A tyrosine stands at the border between two kinds of surface in this site, with methionine, leucine and valine side chains for neighbors as well as a run of lysines and arginines. It belongs to the target, an RNA polymerase sigma-70 factor from Bacteroidota, of which the sequence here may be a single domain.

Target sequence: MNIHTENIIADIRRGNKQAFKKLFDDYYPILCVFASHYIEDKEVCKDIAQDVLLAYWERKEDFDNILKVKSFLYTVTRNKCLNHLKHEQLDIPNFSGQEEFDSGFEAAIIEQETFHMVRKAVEELPNQMRNIILYSMKGLKNHEIADKLQISEGTVHTLKKFAYRKLRESLKGINYTLLLFLCK

The starting design is a 92-residue minibinder: MDLSFEEKVKAGSKVLAIVIKANAEGLEELAPELAFLILFLPPKQFKKALKEFKKIVKKLNTENAEEIAKALEKLIREAFKILDDDDDDDDD

The predicted pose of the binder on its target:
Amino acid sequence: MNIHTENIIADIRRGNKQAFKKLFDDYYPILCVFASHYIEDKEVCKDIAQDVLLAYWERKEDFDNILKVKSFLYTVTRNKCLNHLKHEQLDIPNFSGQEEFDSGFEAAIIEQETFHMVRKAVEELPNQMRNIILYSMKGLKNHEIADKLQISEGTVHTLKKFAYRKLRESLKGINYTLLLFLCK
Amino acid sequence: MDLSFEEKVKAGSKVLAIVIKANAEGLEELAPELAFLILFLPPKQFKKALKEFKKIVKKLNTENAEEIAKALEKLIREAFKILDDDDDDDDD
């Protein structure tokens, strides 16, 4: 959990490619969705997210903690998105786009970090609880979940409550420090 | 008609960001509960709660943070009661 996060940055700093792959797999989709707040073209968002993660790898020795790494990933992604919009708009005279596209930066980070924490917490649930939560997030009602998993509706109800309690505890770790750090 | 999961998270994160940026004692402690409700309230109940959350956070500039925290805490408790009672997502 926190130990793995702290160790992963140190491992990446030392050049461990497997540790970098784990972080890449976590953050690539996050940065794609984050970039989509600025850019509609999904292929451009994917290219930017990949470029940012590779830039982190090339500069891995500069980072000694996860907070600095997250700050880099979001800040550079935003900057690349804004630069992309500027280049598109250099073919359209008289556009000053940066001020118009920078609103909501903090909310977008909160959105992605909250989703990241929930995804990790759901993955750590026992298998049956995890499956119940995943179906519930897709919109299935308790009786439909019970049918899919071939368990009683009462069991779905009970396990869902236990899963919610575990997920609420995981979300108590929302990291306000990242937001305040980025405001510098 | 109902909000998608992505739409819930997007709308709710704006409220959450306001609460976190206020950096006021009492409000910060409510952020994890708001994050949970954003993710797990069914879309209909989330839509109702979001309207009330927005009304409350608008007052941060005009009322003291303690009163706003109490109002948010009450709304959060009400939302959790709805979540506990809503096994099948049925309306009466």

All structures and outcomes below come from computation, and none has been measured in an experiment.

At the start, binder helix 1 lies along target A107 to F115, while helices 2 and 4 meet that tyrosine, Y164, and nearby R168. Edits always concern the binder, and residues numbered above 92 are always the target's. Each variant is made from, and compared with, the incumbent, the best design so far.

## Variant 1: P32T

P32T, in helix 2, is computed to be favorable. The proline rests against target K172, whereas the threonine meets Y176, and the binder shifts. Binder F5 gains V118, V9 gains T114 and E28 hydrogen-bonds to the Y176 backbone, although F36 loses Y164, L167 and R168. Removing the rigid proline may let the helices settle differently. P32T is carried forward.

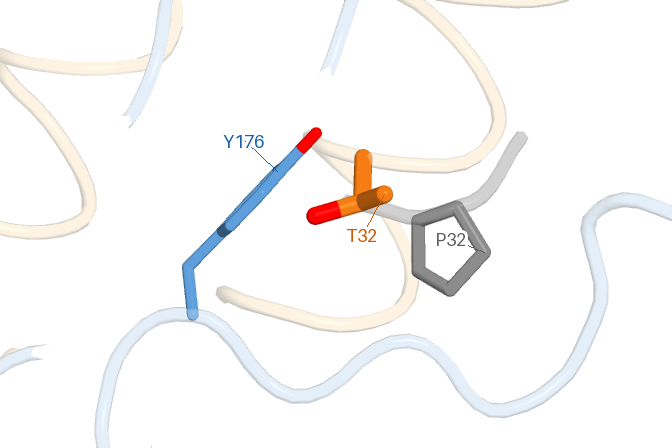
P32T beside target Y176, with the old binder laid onto the new pose, the old side chain in gray, the new in orange and the target residue in blue. Throughout, dashed lines are the polar contacts of just the one model drawn; the discussion ignores those that don't recur across predictions.

## Variant 2: D85N

With D85N, predicted binding is essentially unchanged. Neither side chain keeps a contact with the target from this spot in helix 4, so the charge seems dispensable. The incumbent stays.

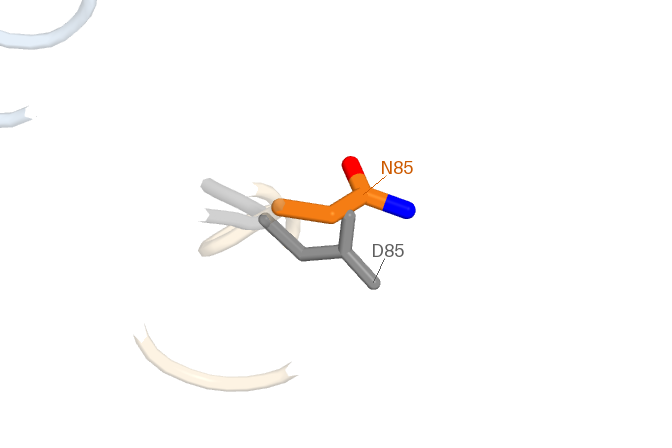
D85N, with no target residue near enough to draw.

## Variant 3: K10Q/L41Q/D89M

K10Q/L41Q/D89M underperforms badly in silico and is dropped. In the incumbent, K10 of helix 1 lies against target E111, loop residue L41 grazes M137, and D89 has no lasting partner. The variant cannot be placed reliably on the target. Losing a positive charge beside E111 or a hydrophobic group beside M137 could matter, but the edits cannot be separated.

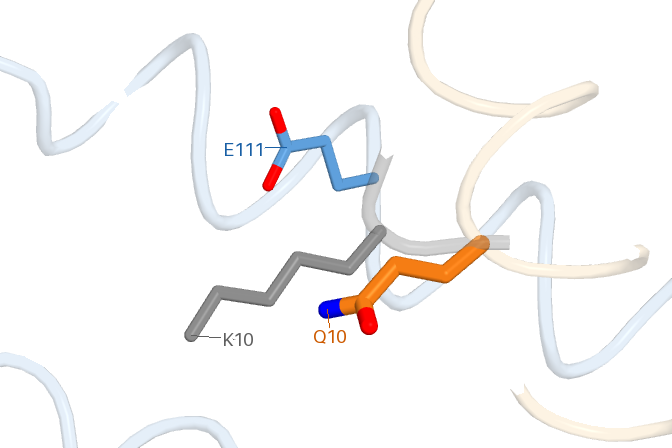
K10Q beside target E111.

## Variant 4: R77D

R77D is computed to be about neutral and is not kept. This helix 4 position has no stable target contact with either charge, which probably explains its tolerance.

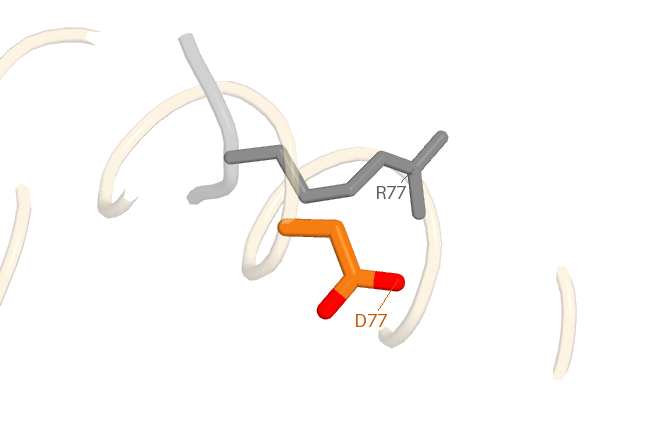
R77D, with no target residue within drawing range.

## Variant 5: F40N

The modelled interface deteriorates sharply with F40N, and the incumbent stands. From helix 2, binder F40 reaches into a hydrophobic pocket of target V118, V122, I133, M137, L167 and L171. With asparagine, no trustworthy arrangement of the complex emerges. A small polar amide presumably underfills the pocket and finds few hydrogen-bond partners there.

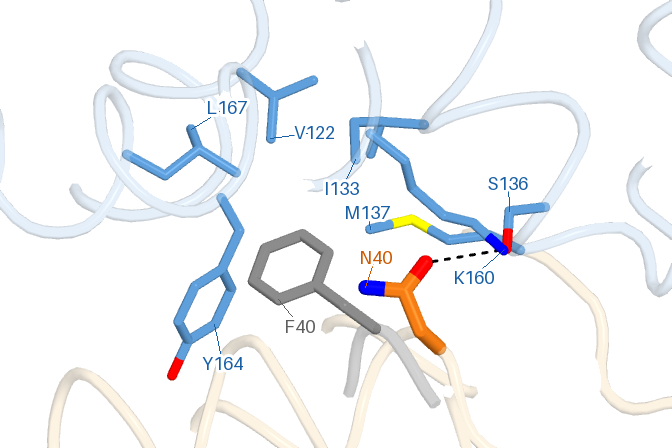
F40N among target residues including V122, I133, M137, Y164 and L167.

## Variant 6: K21E

K21E leaves predicted binding about where it was and is not adopted. The helix 1 lysine only brushes target S103 and E106. Glutamate brings a like charge close to E106, apparently at little cost in so peripheral a position.

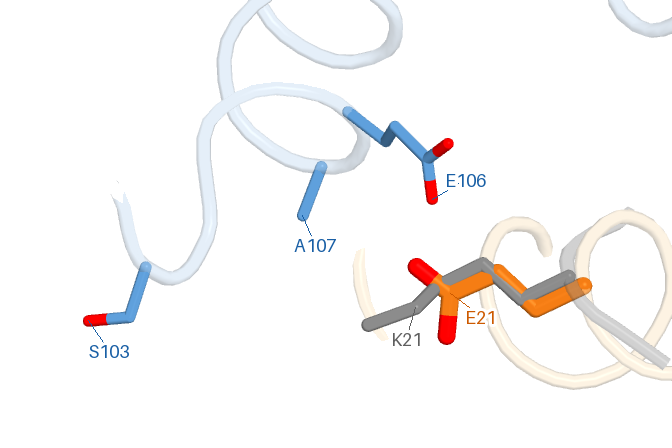
K21E near target S103, E106 and A107.

## Variant 7: E6W/E28Y/F40V

E6W/E28Y/F40V is a far poorer predicted binder and is discarded. The binder moves, with position 6 leaving target F115 for target C32 and V33. Binder Y28 keeps a backbone hydrogen bond with Y176 but lacks the glutamate's bonds to T177, and V40 touches Y164 instead of the pocket's interior. Valine may be too short, though any of the edits could contribute.

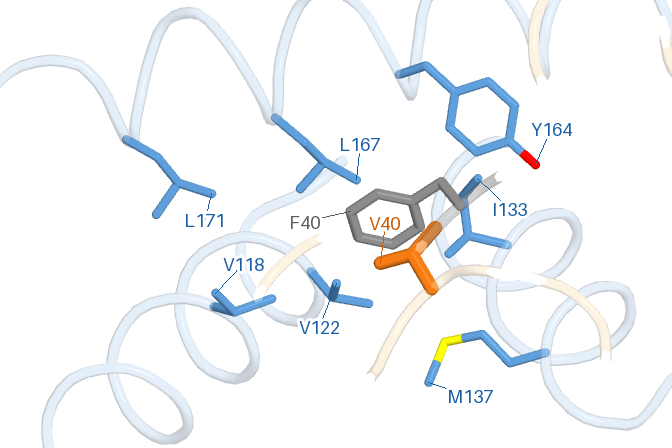
F40V with target V118, V122, I133, M137, Y164, L167 and L171.

## Variant 8: E6P/D85N/D88E

E6P/D85N/D88E outperforms the incumbent in silico and replaces it. Binder P6 keeps the contact with target F115 and sits early in helix 1, where proline is most easily tolerated. N85 still has no steady partner, while the longer E88 in the acidic tail now reaches target K141. Since D85N alone is neutral, the gain probably comes from E6P, D88E or both.

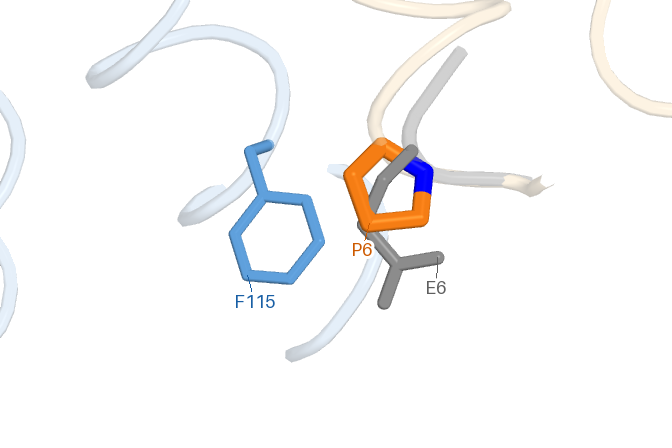
E6P against target F115.

## Variant 9: E73R

Predicted binding is greatly reduced by E73R, so it is set aside. Neither residue at this helix 4 position holds on to the target, yet elsewhere binder A17 loses A107, I20 loses I110 and E28 loses a hydrogen bond to T177. The local contacts do not explain why.

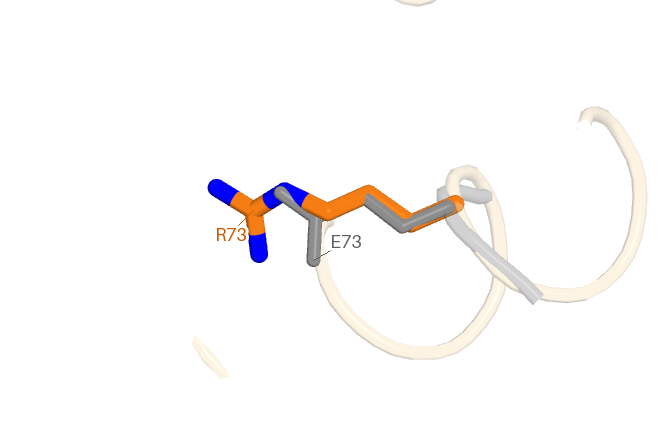
E73R, with the old binder laid onto the new pose and no target residue close enough to show.

## Variant 10: F5E

F5E is computed to be strongly unfavorable, and the phenylalanine stays. Its ring, in helix 1, covers target F115, V118 and M137, whereas glutamate makes no lasting contact. The binder shifts, with V9 losing E111 and S13 losing I110 and E111, even as F36 gains L167 and R168. A carboxylate likely prefers water to this greasy patch, leaving helix 1 without an anchor.

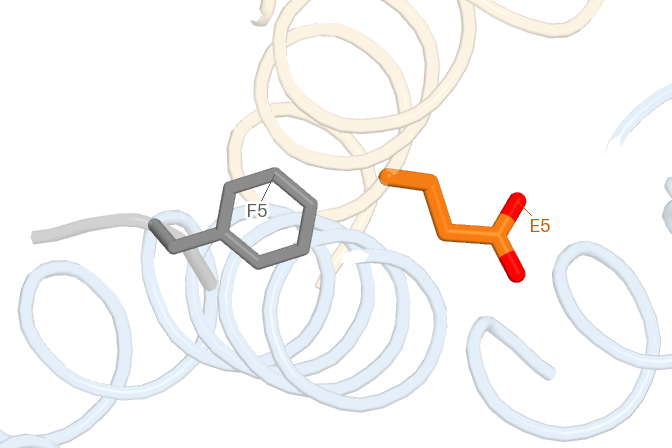
F5E, with the old binder overlaid on the new pose and no target residue near enough to draw.

## Variant 11: A17V/F80Q/L83N

Under A17V/F80Q/L83N the modelled interface deteriorates severely, and the incumbent remains. Binder V17 keeps target A107 and adds I110, which L16 loses. In helix 4, Q80 gives up the ring's contact with R168, and N83 merely skims R168 where leucine lay against Y164 and made a backbone hydrogen bond with K160. Lost nonpolar packing on helix 4 is a plausible cause, but crowding by V17 is not excluded.

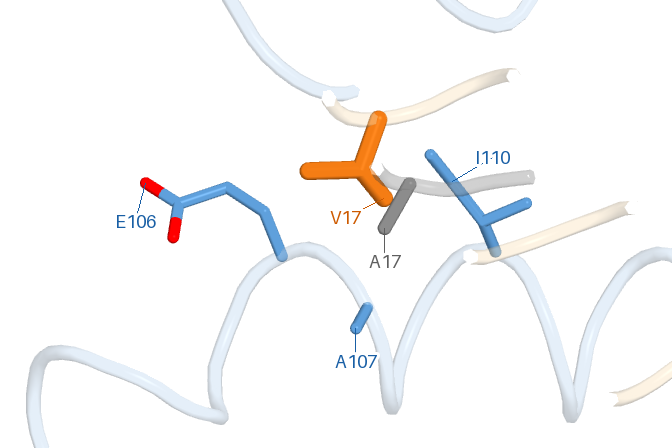
A17V near target E106, A107 and I110.

## Variant 12: K21Y/L41Y/L83W

K21Y/L41Y/L83W underperforms by a wide margin in silico and goes no further. Beforehand, binder K21 and L41 only graze target E106 and M137 respectively, and L83 rests on Y164. Afterward, the binder's position is too uncertain to read contacts. The bulky aromatics may not fit, though no single one can be blamed.

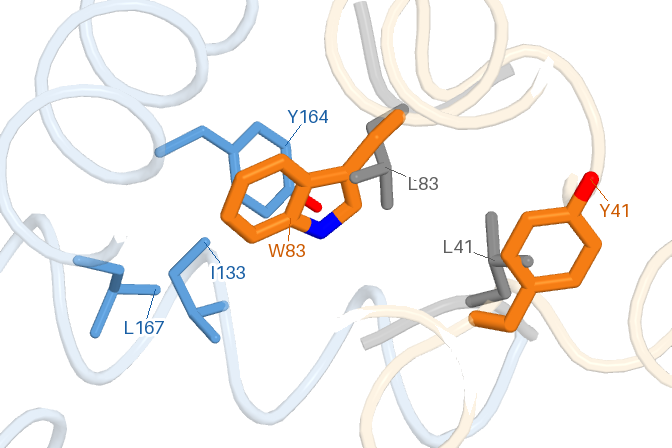
L83W and L41Y with target I133, Y164 and L167, the variant laid onto the earlier design's pose.

## Variant 13: F40M

F40M gives a much poorer predicted binder and is rejected. The incumbent's ring touches target V118, V122, I133, M137, Y164 and L167, of which methionine retains only L167. Hydrophobicity alone seems insufficient, as a flexible, narrow chain does not fill space the way a flat ring does.

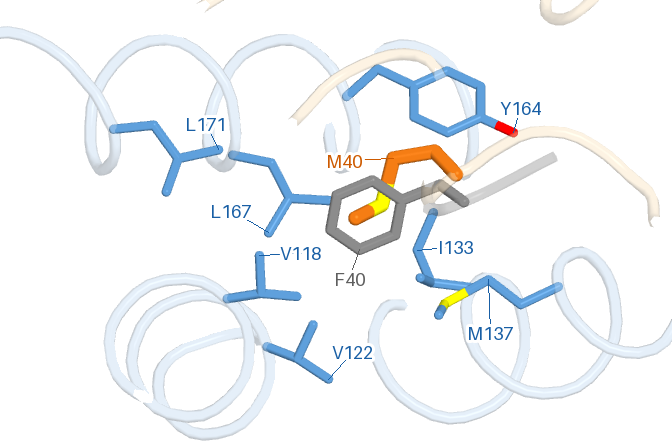
F40M amid target V118, V122, I133, M137, Y164, L167 and L171.

## Variant 14: F40Y

With F40Y, predicted binding is steeply reduced, and the incumbent holds. Tyrosine keeps target V118, M137, Y164 and L167 but loses V122 and I133. It differs only by a hydroxyl, which is probably costly to accommodate in a nonpolar pocket.

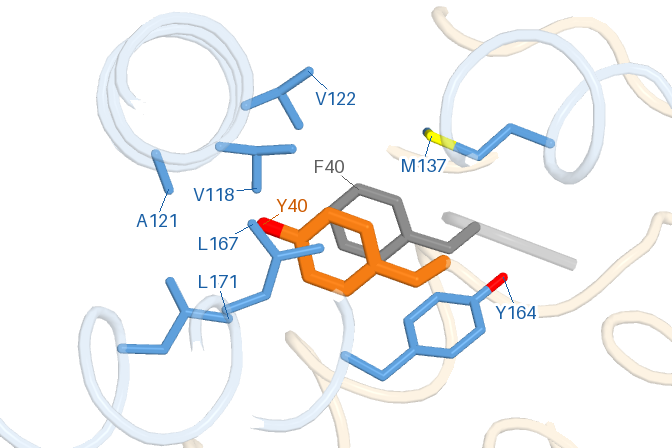
F40Y with target residues including V118, A121, V122, M137 and Y164.

## Variant 15: A17V/F40E/L83I

A17V/F40E/L83I is computed to be highly unfavorable and is abandoned. The original residues meet target A107, the hydrophobic pocket and Y164 respectively, while the variant has no dependable placement. A charge in the pocket is the likeliest culprit, given the single edits at binder F40, but it is not isolated here.

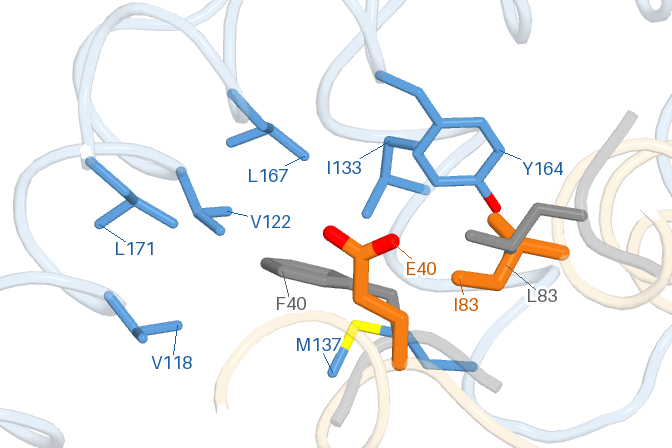
F40E and L83I, laid onto the earlier design's pose, with target residues including V118, M137, Y164 and L167.

## Variant 16: E28A

The modelled interface improves with E28A, which is carried forward. This helix 2 glutamate hydrogen-bonds to target Y176 and T177, while alanine only brushes N175 and T177. Elsewhere, binder S13 gains a hydrogen bond to the E111 backbone, T32 gains I174, and I20 trades I110 for T177. Binder F40 loses V122 and I133, so those particular contacts appear dispensable. The glutamate's bonds may not repay the cost of stripping water from its charge, or alanine may let its neighbors settle closer.

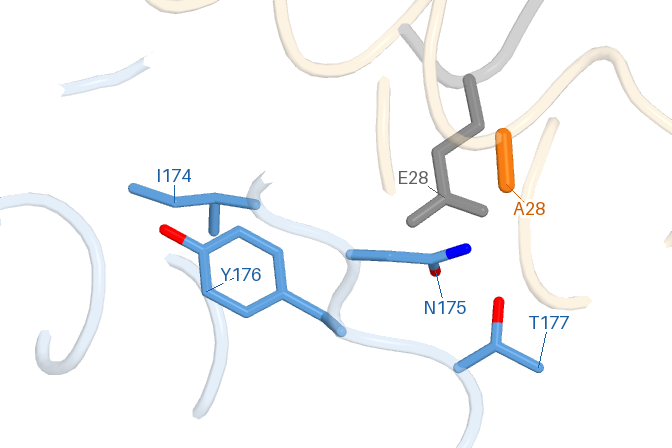
E28A beside target I174, N175, Y176 and T177.

## Variant 17: S13A/D84N/D91P

S13A/D84N/D91P reduces predicted binding and is not retained. Binder A13 still lies against target I110 and E111 but loses the serine's hydrogen bond. N84 in helix 4 forfeits a salt bridge with R165, and P91 in the tail forfeits another with K141. Each edit removes a polar interaction, so all may share the cost.

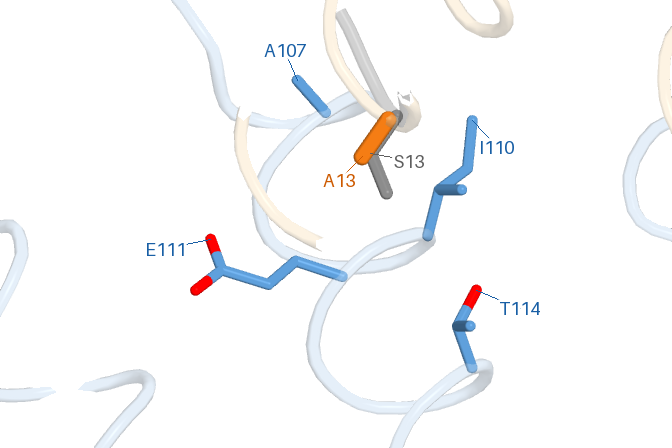
S13A near target A107, I110, E111 and T114.

## What the target wants

The best design is variant 16, which carries E6P/E28A/P32T/D85N/D88E and is a far better predicted binder than the start, with a confidently modelled interface.

Final sequence: MDLSFPEKVKAGSKVLAIVIKANAEGLAELATELAFLILFLPPKQFKKALKEFKKIVKKLNTENAEEIAKALEKLIREAFKILDNDDEDDDD

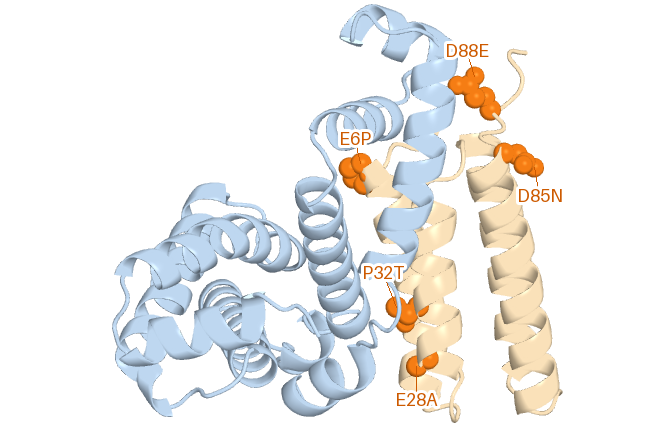
The final complex, with the target in pale blue, the binder in pale orange and side chains that differ from the start as orange spheres.

Above all, the predictions favor phenylalanine at binder positions 5 and 40. F5 covers target F115, V118 and M137, and F40 sits among V118, M137, Y164, L167 and L171. Binder V9, L16, I20 and F36 extend this nonpolar face, though no edit tests them. Near target I174 to T177, the predictions prefer threonine to proline at position 32 and a small alanine to glutamate at 28.

Along the target's basic edge, they appear to favor hydrophobic F80 and L83 against R165, R168 and Y164, together with acidic partners: D84 for R165, D86 for K160, and E88 and D91 for K141. That evidence, like the case for the S13 hydroxyl, rests on modelled contacts and combined edits.

The predictions argue against a negative charge at position 5 and against replacing F40, even with methionine or tyrosine. Positions 21, 77 and 85 tolerate the single charge edits tried, but E73R warns that a residue with no target contact is not always free to change.